Q: What is the starting design, and how does it sit on its target?

A: It is a nanobody against a Trm112p-like protein from Sar, and it has no reliably predicted position on that target. All structures and outcomes here are computed, with nothing measured in an assay.

Target sequence: MRLLTHNLLMCNRKQCTGGFPLRIVLDTDIDKDAQSVEESEFRPEFIQHLLPKLDWEALYKTAQELNLSPGVPPSYSEEDKKDENFLRAVHDVVMDVHILEGKLVCPNCNREYPVSKGIPNMLLTNDEV

Starting nanobody: EVQLVESGGGLVQPGGSLRLSCAASDYLSNFFLIGWYRQAPGKGREFVAAIIYSGITIYADSVKGRFTISRDNSKNTVYLQMNSLRAEDTAVYYCAAEEFIHPTLTYWGQGTQVTVSS

Co-folded model of the target and the binder:
């Protein structure tokens, strides 16, 4: 799961309101890599137009909790949107950082959504309707 | 291996419309994003539009309000509706897709030529 994907996910339970962002809990099993960096092609125009779709506060906090370096700044300006170095920093976080093994936990209702092989399972069981 | 096949390119007058199609050999739900890029002669590939798996659409400023990206999951097809075409829209248009867990594996179509000429 890319961090971009995480920024777009929220709790699926119908009785849950404001279940965002989901808390990332990495799998501590020593036989698994829970997080990875997978380099992808930098497309500055795509990143520039993606910026207004992102929840920036959630992205900043998530990057800090994952101890990403250099991560992203706590806010950005209109001048930053034209700065290729800023756009590359955003790309390196949202496109290239992957959560492979662990779970996403709703901060409101504590529902857990497993992440396995980089795929979040957001499906609800029948008794959760 | 995933295959992407573009169609719907052609010659059109300024102010005209075209609809591009990108047929995928796999379910669209297997892609993190799928989108359109274009390359004019002597230029690099430039971003046009994309649709993310969540349904969020992203557009380059040069095409906002004129182009619309959409998908039909039952046909494994992504569309680019291009309206109010201009001479500067002349390019080869490429469909591209990325999977959820293989970000270095970008699949590219063969491209379809769009020519806007009076």
């Amino acid at each position: 799961m890319r961090l971009l994907t995480h920024n777009l996910l929220m709790c699926n339970r119908k009785q849950c309101t404001g279940g965002f962002p989901l808390r990332i809990v990495l799998d501590t099993d020593i036989d698994k890599d829970a997080q990875s960096v997978e380099e992808s092609e930098f497309r500055p125009e795509f990143i520039q137009h993606l910026l207004p779709k992102l929840d920036w506060e959630a992205l900043y906090k998530t990057a800090q909790e994952l101890n990403l370096s250099p991560g992203v700044p706590p806010s950005y300006s209109e001048e930053d949107k034209k700065d290729e170095n800023f756009l590359r920093a955003v790309h390196d976080v949202v496109m290239d950082v992957h959560i492979l093994e662990g779970k996403l936990v709703c901060p409101n209702c504590n529902r857990e959504y497993p992440v396995s092989k980089g795929i979040p399972n957001m499906l609800l069981t029948n008794d959760e309707v | 291996e995933v295959q992407l096949v573009e169609s719907g390119g052609g010659l059109v007058q300024p102010g005209g419309s075209l609809r591009l199609s990108c047929a995928a050999s796999d379910y669209l739900s297997n892609f993190f994003l799928i989108g359109w890029y274009r390359q004019a002669p002597g230029k690099g590939r430039e971003f046009v539009a994309a649709i993310i798996y969540s349904g969020i659409t992203i557009y380059a400023d040069s095409v906002k309000g004129r182009f619309t990206i959409s998908r039909d999951n039952s046909k494994n097809t992504v569309y680019l509706q291009m309206n109010s075409l201009r001479a500067e829209d002349t390019a080869v248009y490429y469909c591209a897709a990325e999977e959820f867990i293989h970000p270095t594996l970008t699949y590219w179509g063969q491209g379809t030529q769009v020519t806007v000429s009076s």

Numbering runs sequentially along each chain, without an antibody scheme. Changes are always in the binder, and each design is compared with the incumbent, the best so far.

Q: L33Y/I58V alters CDR1 and CDR2 residues with no known contacts. Is it predicted to be neutral for binding?

A: No, detrimental. The binder still finds no definite position, so contacts cannot explain the loss.

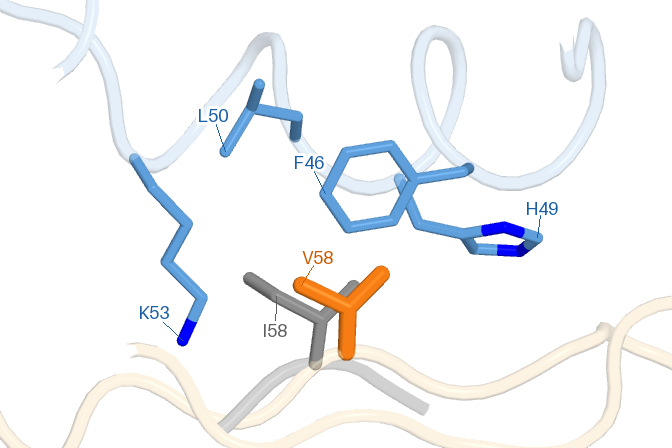
Binder I58V near target F46, H49, L50 and K53, with old side chains gray, new ones orange and target residues blue, as in every close-up. Each close-up shows one of several predicted models, with close polar atoms joined by dashes; the text follows the consensus of the predictions, so the two can differ.

Q: Y59F/P103V changes CDR2 and CDR3, again without known contacts. Could you check whether it makes a stronger predicted partner?

A: No, a roughly equivalent one, so the start remains the incumbent. A pose does emerge, with V103 against target R2 and S40 and F59 grazing target H49.

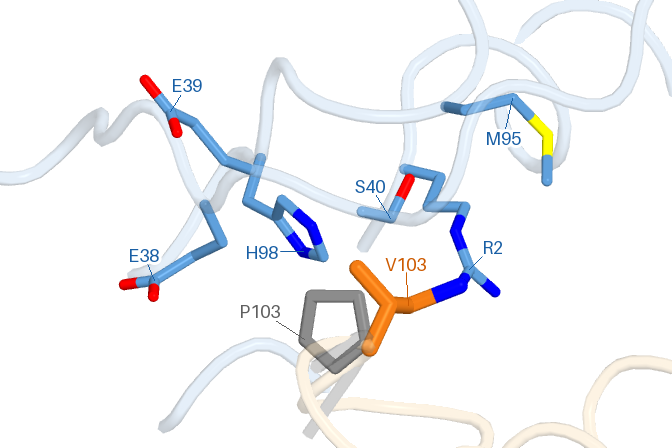
Binder P103V with target R2, E38, E39, S40, M95 and H98.

Q: Comment on whether L33Q/E99A, at CDR1 and CDR3 sites with no established partners, favours predicted binding.

A: It disfavours it. Placement remains uncertain, leaving no structural explanation.

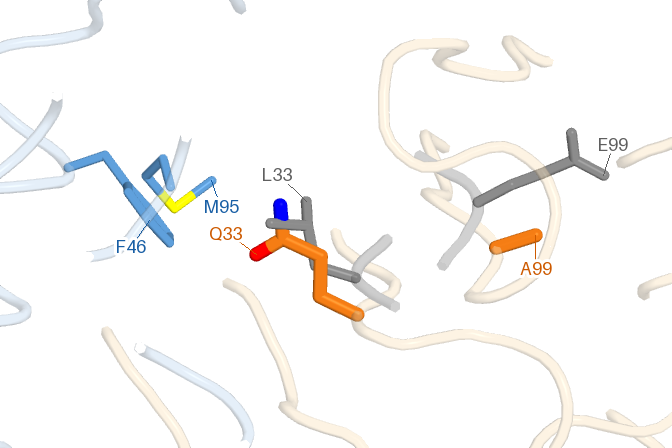
Binder L33Q/E99A with target F46 and M95.

Q: I need a binder at least as good as the incumbent. Is I58V/I101P, in CDR2 and CDR3 of the still unplaced start, expected to clear that bar?

A: Yes, it surpasses it and becomes the incumbent. V58 rests on target H49 and L50, a helical surface suited to a small hydrophobic group. P101 makes no lasting contact but may stiffen CDR3. I58V also appeared in a losing design, so neither change earns sole credit.

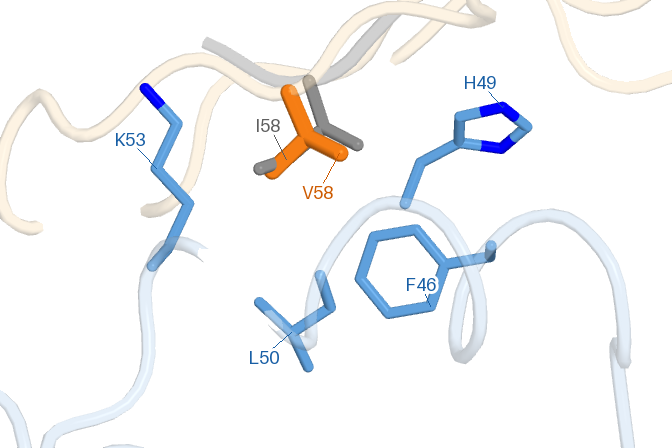
Binder I58V with target F46, H49, L50 and K53.

Q: Binder F32 in CDR1 lies against target R2 and L4, while H102 in CDR3 has no steady partner. If we swap in F32Y/H102R, does the modelled hold differ?

A: Yes, it holds on better, and both changes stay. Y32 keeps the ring's packing and adds hydrogen bonds to target T5, including its backbone. R102 forms a salt bridge with target E38 and leans on target L100. Either new polar link could account for the gain.

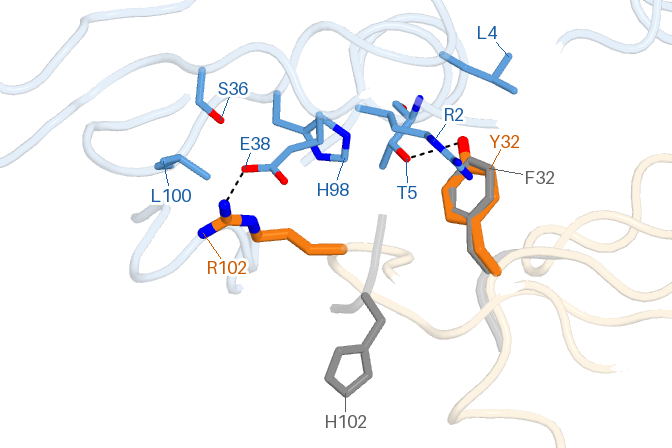
Binder F32Y/H102R with target R2, L4, T5, S36, E38, H98 and L100.

Q: T57 in CDR2 brushes target K53, and P103 packs against target R2 and H98. Is T57A/P103A neutral in the predictions?

A: No, detrimental. A57 still brushes target K53, but A103 only skims target R2 and loses H98. Proline's ring probably supplies surface and loop rigidity that alanine lacks.

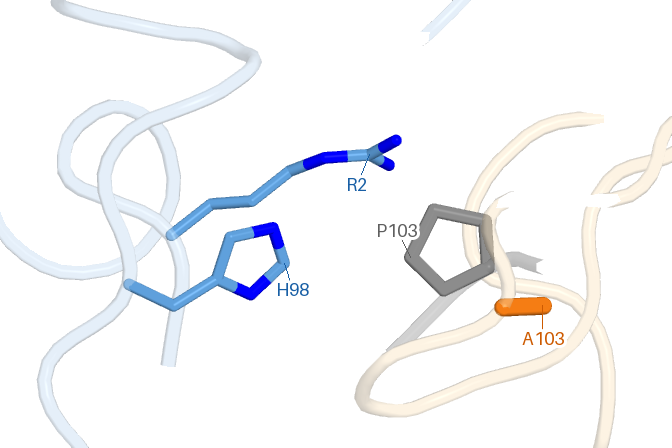
Binder P103A with target R2 and H98.

Q: Y59 grazes target H49, and T106 in CDR3 hydrogen-bonds to target R43. Would Y59R/T106D give a stronger predicted partner?

A: No, a much weaker one, with no dependable pose. Aspartate might seem a match for target R43, but target E41 is nearby and could repel it. The new arginine could equally be responsible.

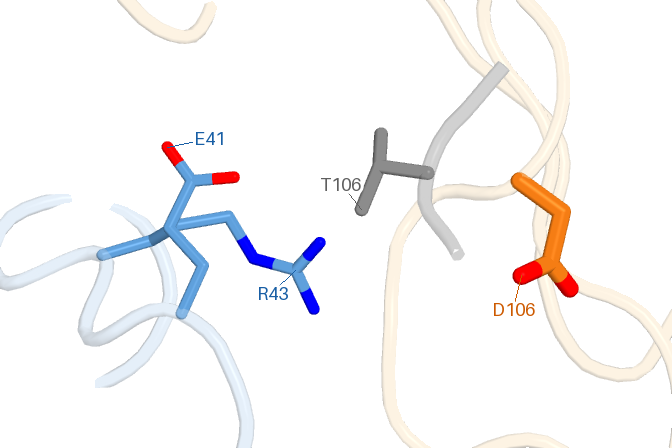
Binder T106D with target E41 and R43.

Q: Y32 packs against target R2 and L4 and bonds to T5; L33 lightly touches target R43, F46 and M95. Does Y32G/L33F favour or disfavour modelled binding?

A: It strongly disfavours it, and the binder loses its defined position. Glycine removes both ring and hydroxyl, while phenylalanine may crowd the neighbouring site.

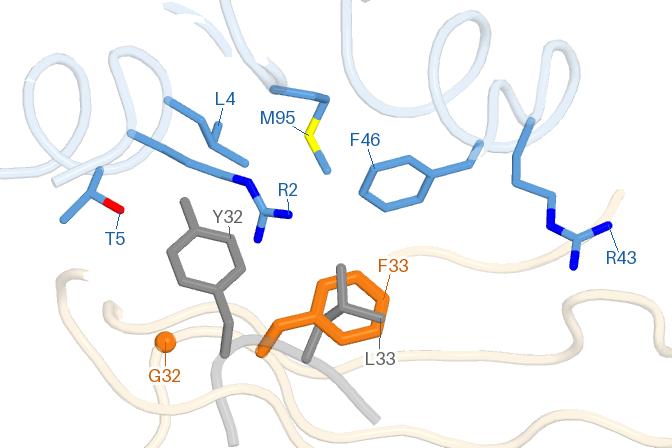
Binder Y32G/L33F with target R2, L4, T5, R43, F46 and M95.

Q: Y32F/Y53F removes the hydroxyls from Y32, bonded to target T5, and from Y53 in CDR2, which packs against that same threonine. Is it predicted to match the incumbent at least?

A: No, it falls short. F53 keeps its contact, and F32 packs against target R2, L4 and M95, but the hydrogen bonds to target T5 vanish. Their loss is the likelier cause.

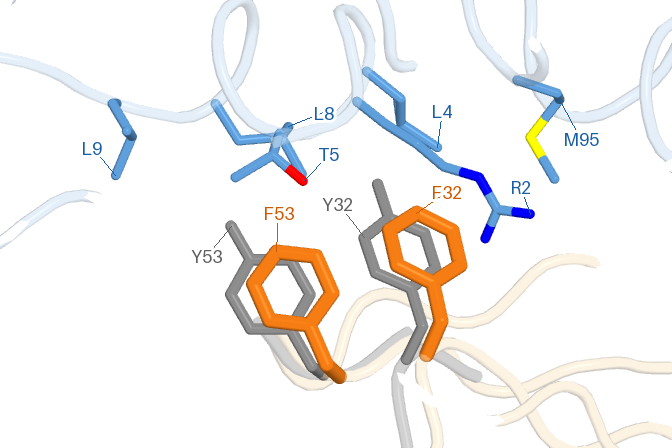
Binder Y32F/Y53F with target R2, L4, T5, L8, L9 and M95.

Q: In CDR2, A50 sits against target F46 and Y53 against target T5. With A50I/Y53L, does the predicted hold change?

A: Yes, it weakens greatly, and no reliable pose remains. Alanine already reaches the target's ring, so a branched isoleucine may not fit, though Y53L could contribute.

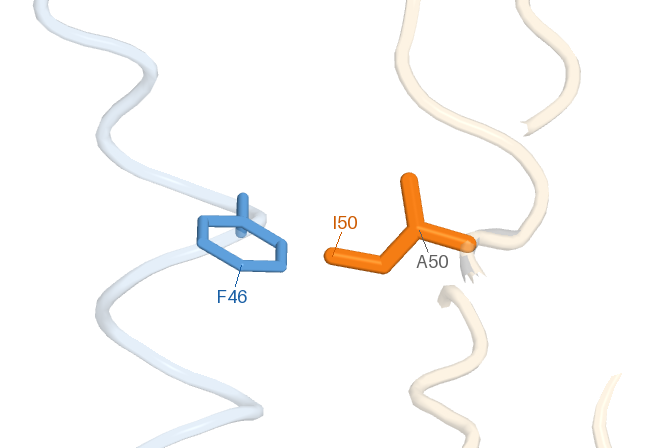
Binder A50I beside target F46, with the variant laid onto the earlier design's pose.

Q: In CDR3, P101 now lies against target I119, and T104 has no steady contact. Is P101S/T104S computed to be neutral?

A: No, beneficial, and it becomes the incumbent. S101 has no lasting partner, S104 skims target E39 and S40, and binder I52 gains packing on target F46. The serines may let the loops settle differently, but their own contacts explain little.

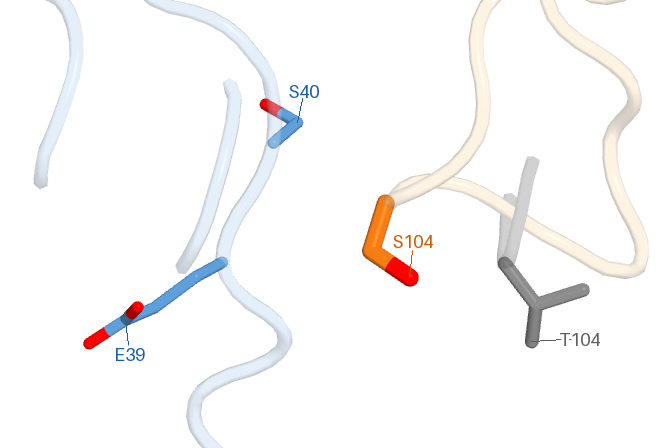
Binder T104S with target E39 and S40.

Q: Y59 still grazes target H49, and P103 now rests on target E38 and H98. On this background, does Y59F/P103V make a stronger predicted partner?

A: No, a weaker one. F59 still grazes target H49, but V103 has no steady contact. Binder L33 loses target F46, although Y32 gains packing on target T5. This pair was neutral earlier, so proline may matter more once the loop has a settled position.

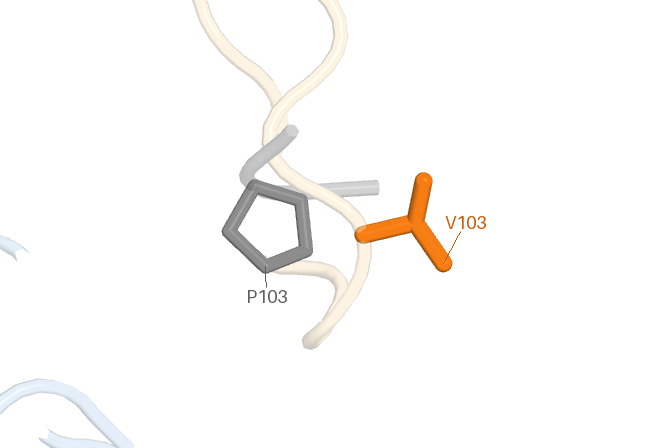
Binder P103V, with the old binder laid onto the new pose and no target residue close enough to draw.

Q: Y32 retains its contacts with target R2, L4 and T5, and L33 packs against target F46. How does Y32T/L33I bear on predicted binding?

A: It heavily disfavours it, leaving the placement uncertain. Threonine has a hydroxyl but probably lacks tyrosine's reach, and isoleucine's branching near the backbone may fit poorly.

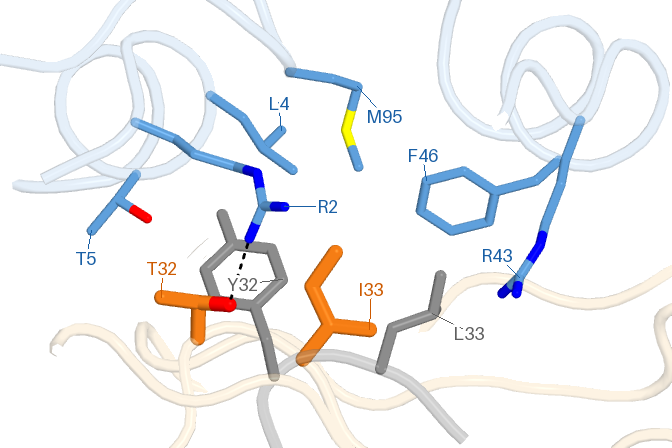
Binder Y32T/L33I with target R2, L4, T5, R43, F46 and M95.

Q: Y53 lies against target T5, and Y59 brushes target H49. Is Y53L/Y59H expected to be at least as good as the incumbent?

A: No, it falls short. L53 touches target T5 and L8, and H59 still brushes target H49, but binder L33 and A50 both lose target F46. A small shift away from that ring may outweigh the added contact.

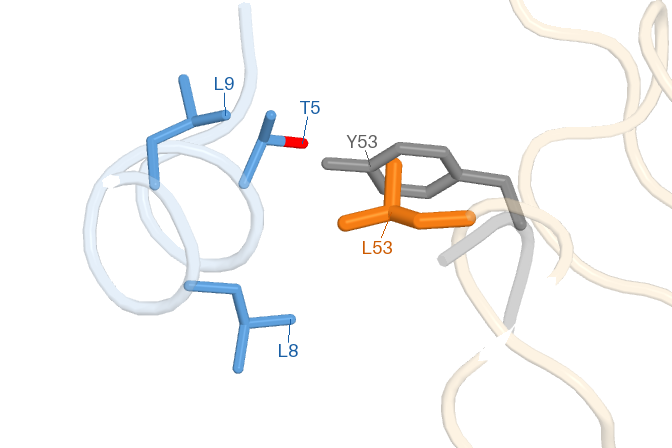
Binder Y53L with target T5, L8 and L9.

Q: I56 in CDR2 packs against target L8 and K53, and T57 skims target K53. Does swapping in I56T/T57Q alter the modelled hold?

A: Yes, it loses hold. T56 retains only target K53, which Q57 just brushes, and binder I52 trades target F46 for L8. A polar threonine may suit this greasy patch less well.

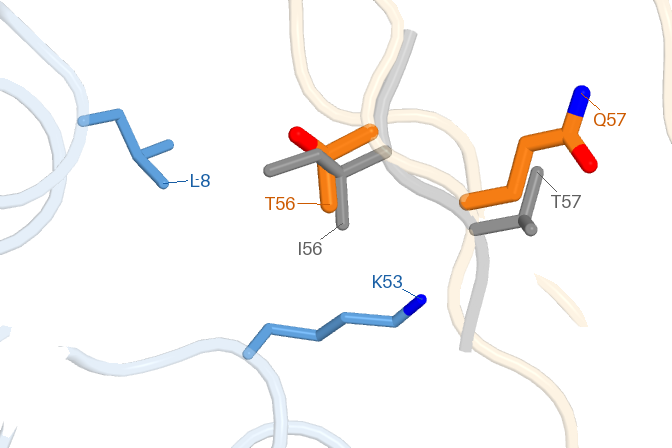
Binder I56T/T57Q with target L8 and K53.

Q: I52 in CDR2 packs against target F46, and Y59 grazes target H49. Is I52F/Y59S predicted to be neutral?

A: No, severely detrimental. F52 reaches target L4, L8, F46 and L50, and S59 still grazes target H49. However, binder Y32 loses a hydrogen bond to target T5, and L33 and A50 lose target F46. The larger ring plausibly wedges its neighbours away, so touching more need not mean fitting better.

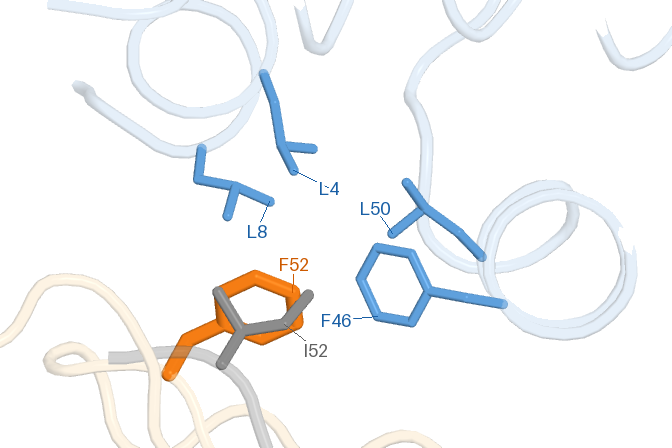
Binder I52F with target L4, L8, F46 and L50.

Q: Y53 rests on target T5, and I56 on target L8 and K53. Could you check whether Y53F/I56L makes a stronger predicted partner?

A: Yes, a stronger one, and it becomes the incumbent. F53 keeps target T5, while L56 keeps target K53 but not L8. In the binder's framework, D61 gains a backbone hydrogen bond to target H49, and Y37 loses its packing on target R43. A subtle repositioning may be behind the gain. Y53F's presence here also suggests that Y32F caused the earlier loss when they were paired.

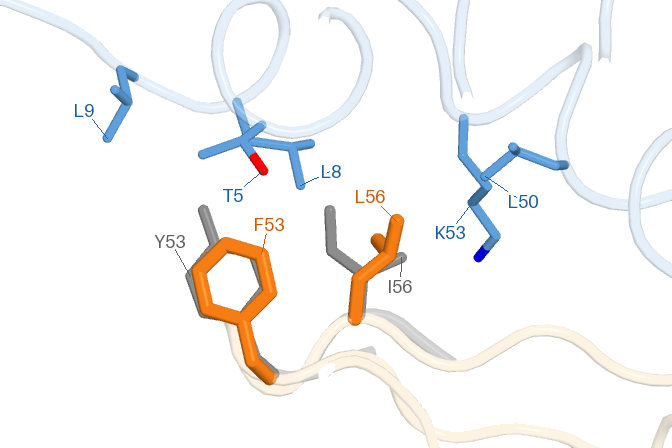
Binder Y53F/I56L with target T5, L8, L9, L50 and K53.

Q: Which design is best overall?

A: This incumbent, carrying F32Y/Y53F/I56L/I58V/I101S/H102R/T104S. It has a confidently modelled interface and is predicted to bind far better than the start.

Final nanobody: EVQLVESGGGLVQPGGSLRLSCAASDYLSNFYLIGWYRQAPGKGREFVAAIIFSGLTVYADSVKGRFTISRDNSKNTVYLQMNSLRAEDTAVYYCAAEEFSRPSLTYWGQGTQVTVSS

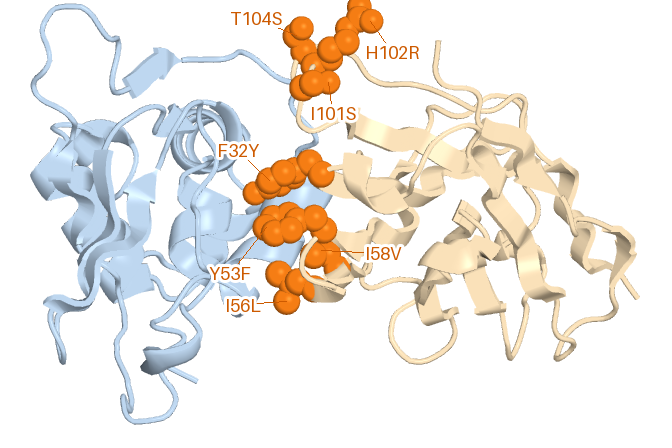
The whole final complex, with the target pale blue, the binder pale orange and side chains that differ from the start as orange spheres.

Q: What does this target want from a binder?

A: The predictions favour a snug hydrophobic cluster around the target's helical F46, formed by binder L33, F47, A50, I52 and V58. They also favour tyrosine at binder position 32, for packing against target R2 and L4 and hydrogen bonds to T5. Nearby, an aromatic ring at 53 suits target T5, and an aliphatic side chain at 56 suits target K53.

Polar links surround this core. Binder E98 forms salt bridges with target R2 and R43, Y37 hydrogen-bonds to target R43, T106 to target E41 and R43, and D61 to target H49. Proline is favoured at 103, against target E38. Binder R102's salt bridge is absent from the final interface, and binder E46 sits near the like-charged target E45, an untested possible liability.

The predictions argue against stripping Y32's ring or hydroxyl, enlarging 50 or 52, making 56 polar, or replacing L33 or P103. No design altering Y59 or T106 improves either. Because every change came paired with another, these cautions about single positions remain inferences.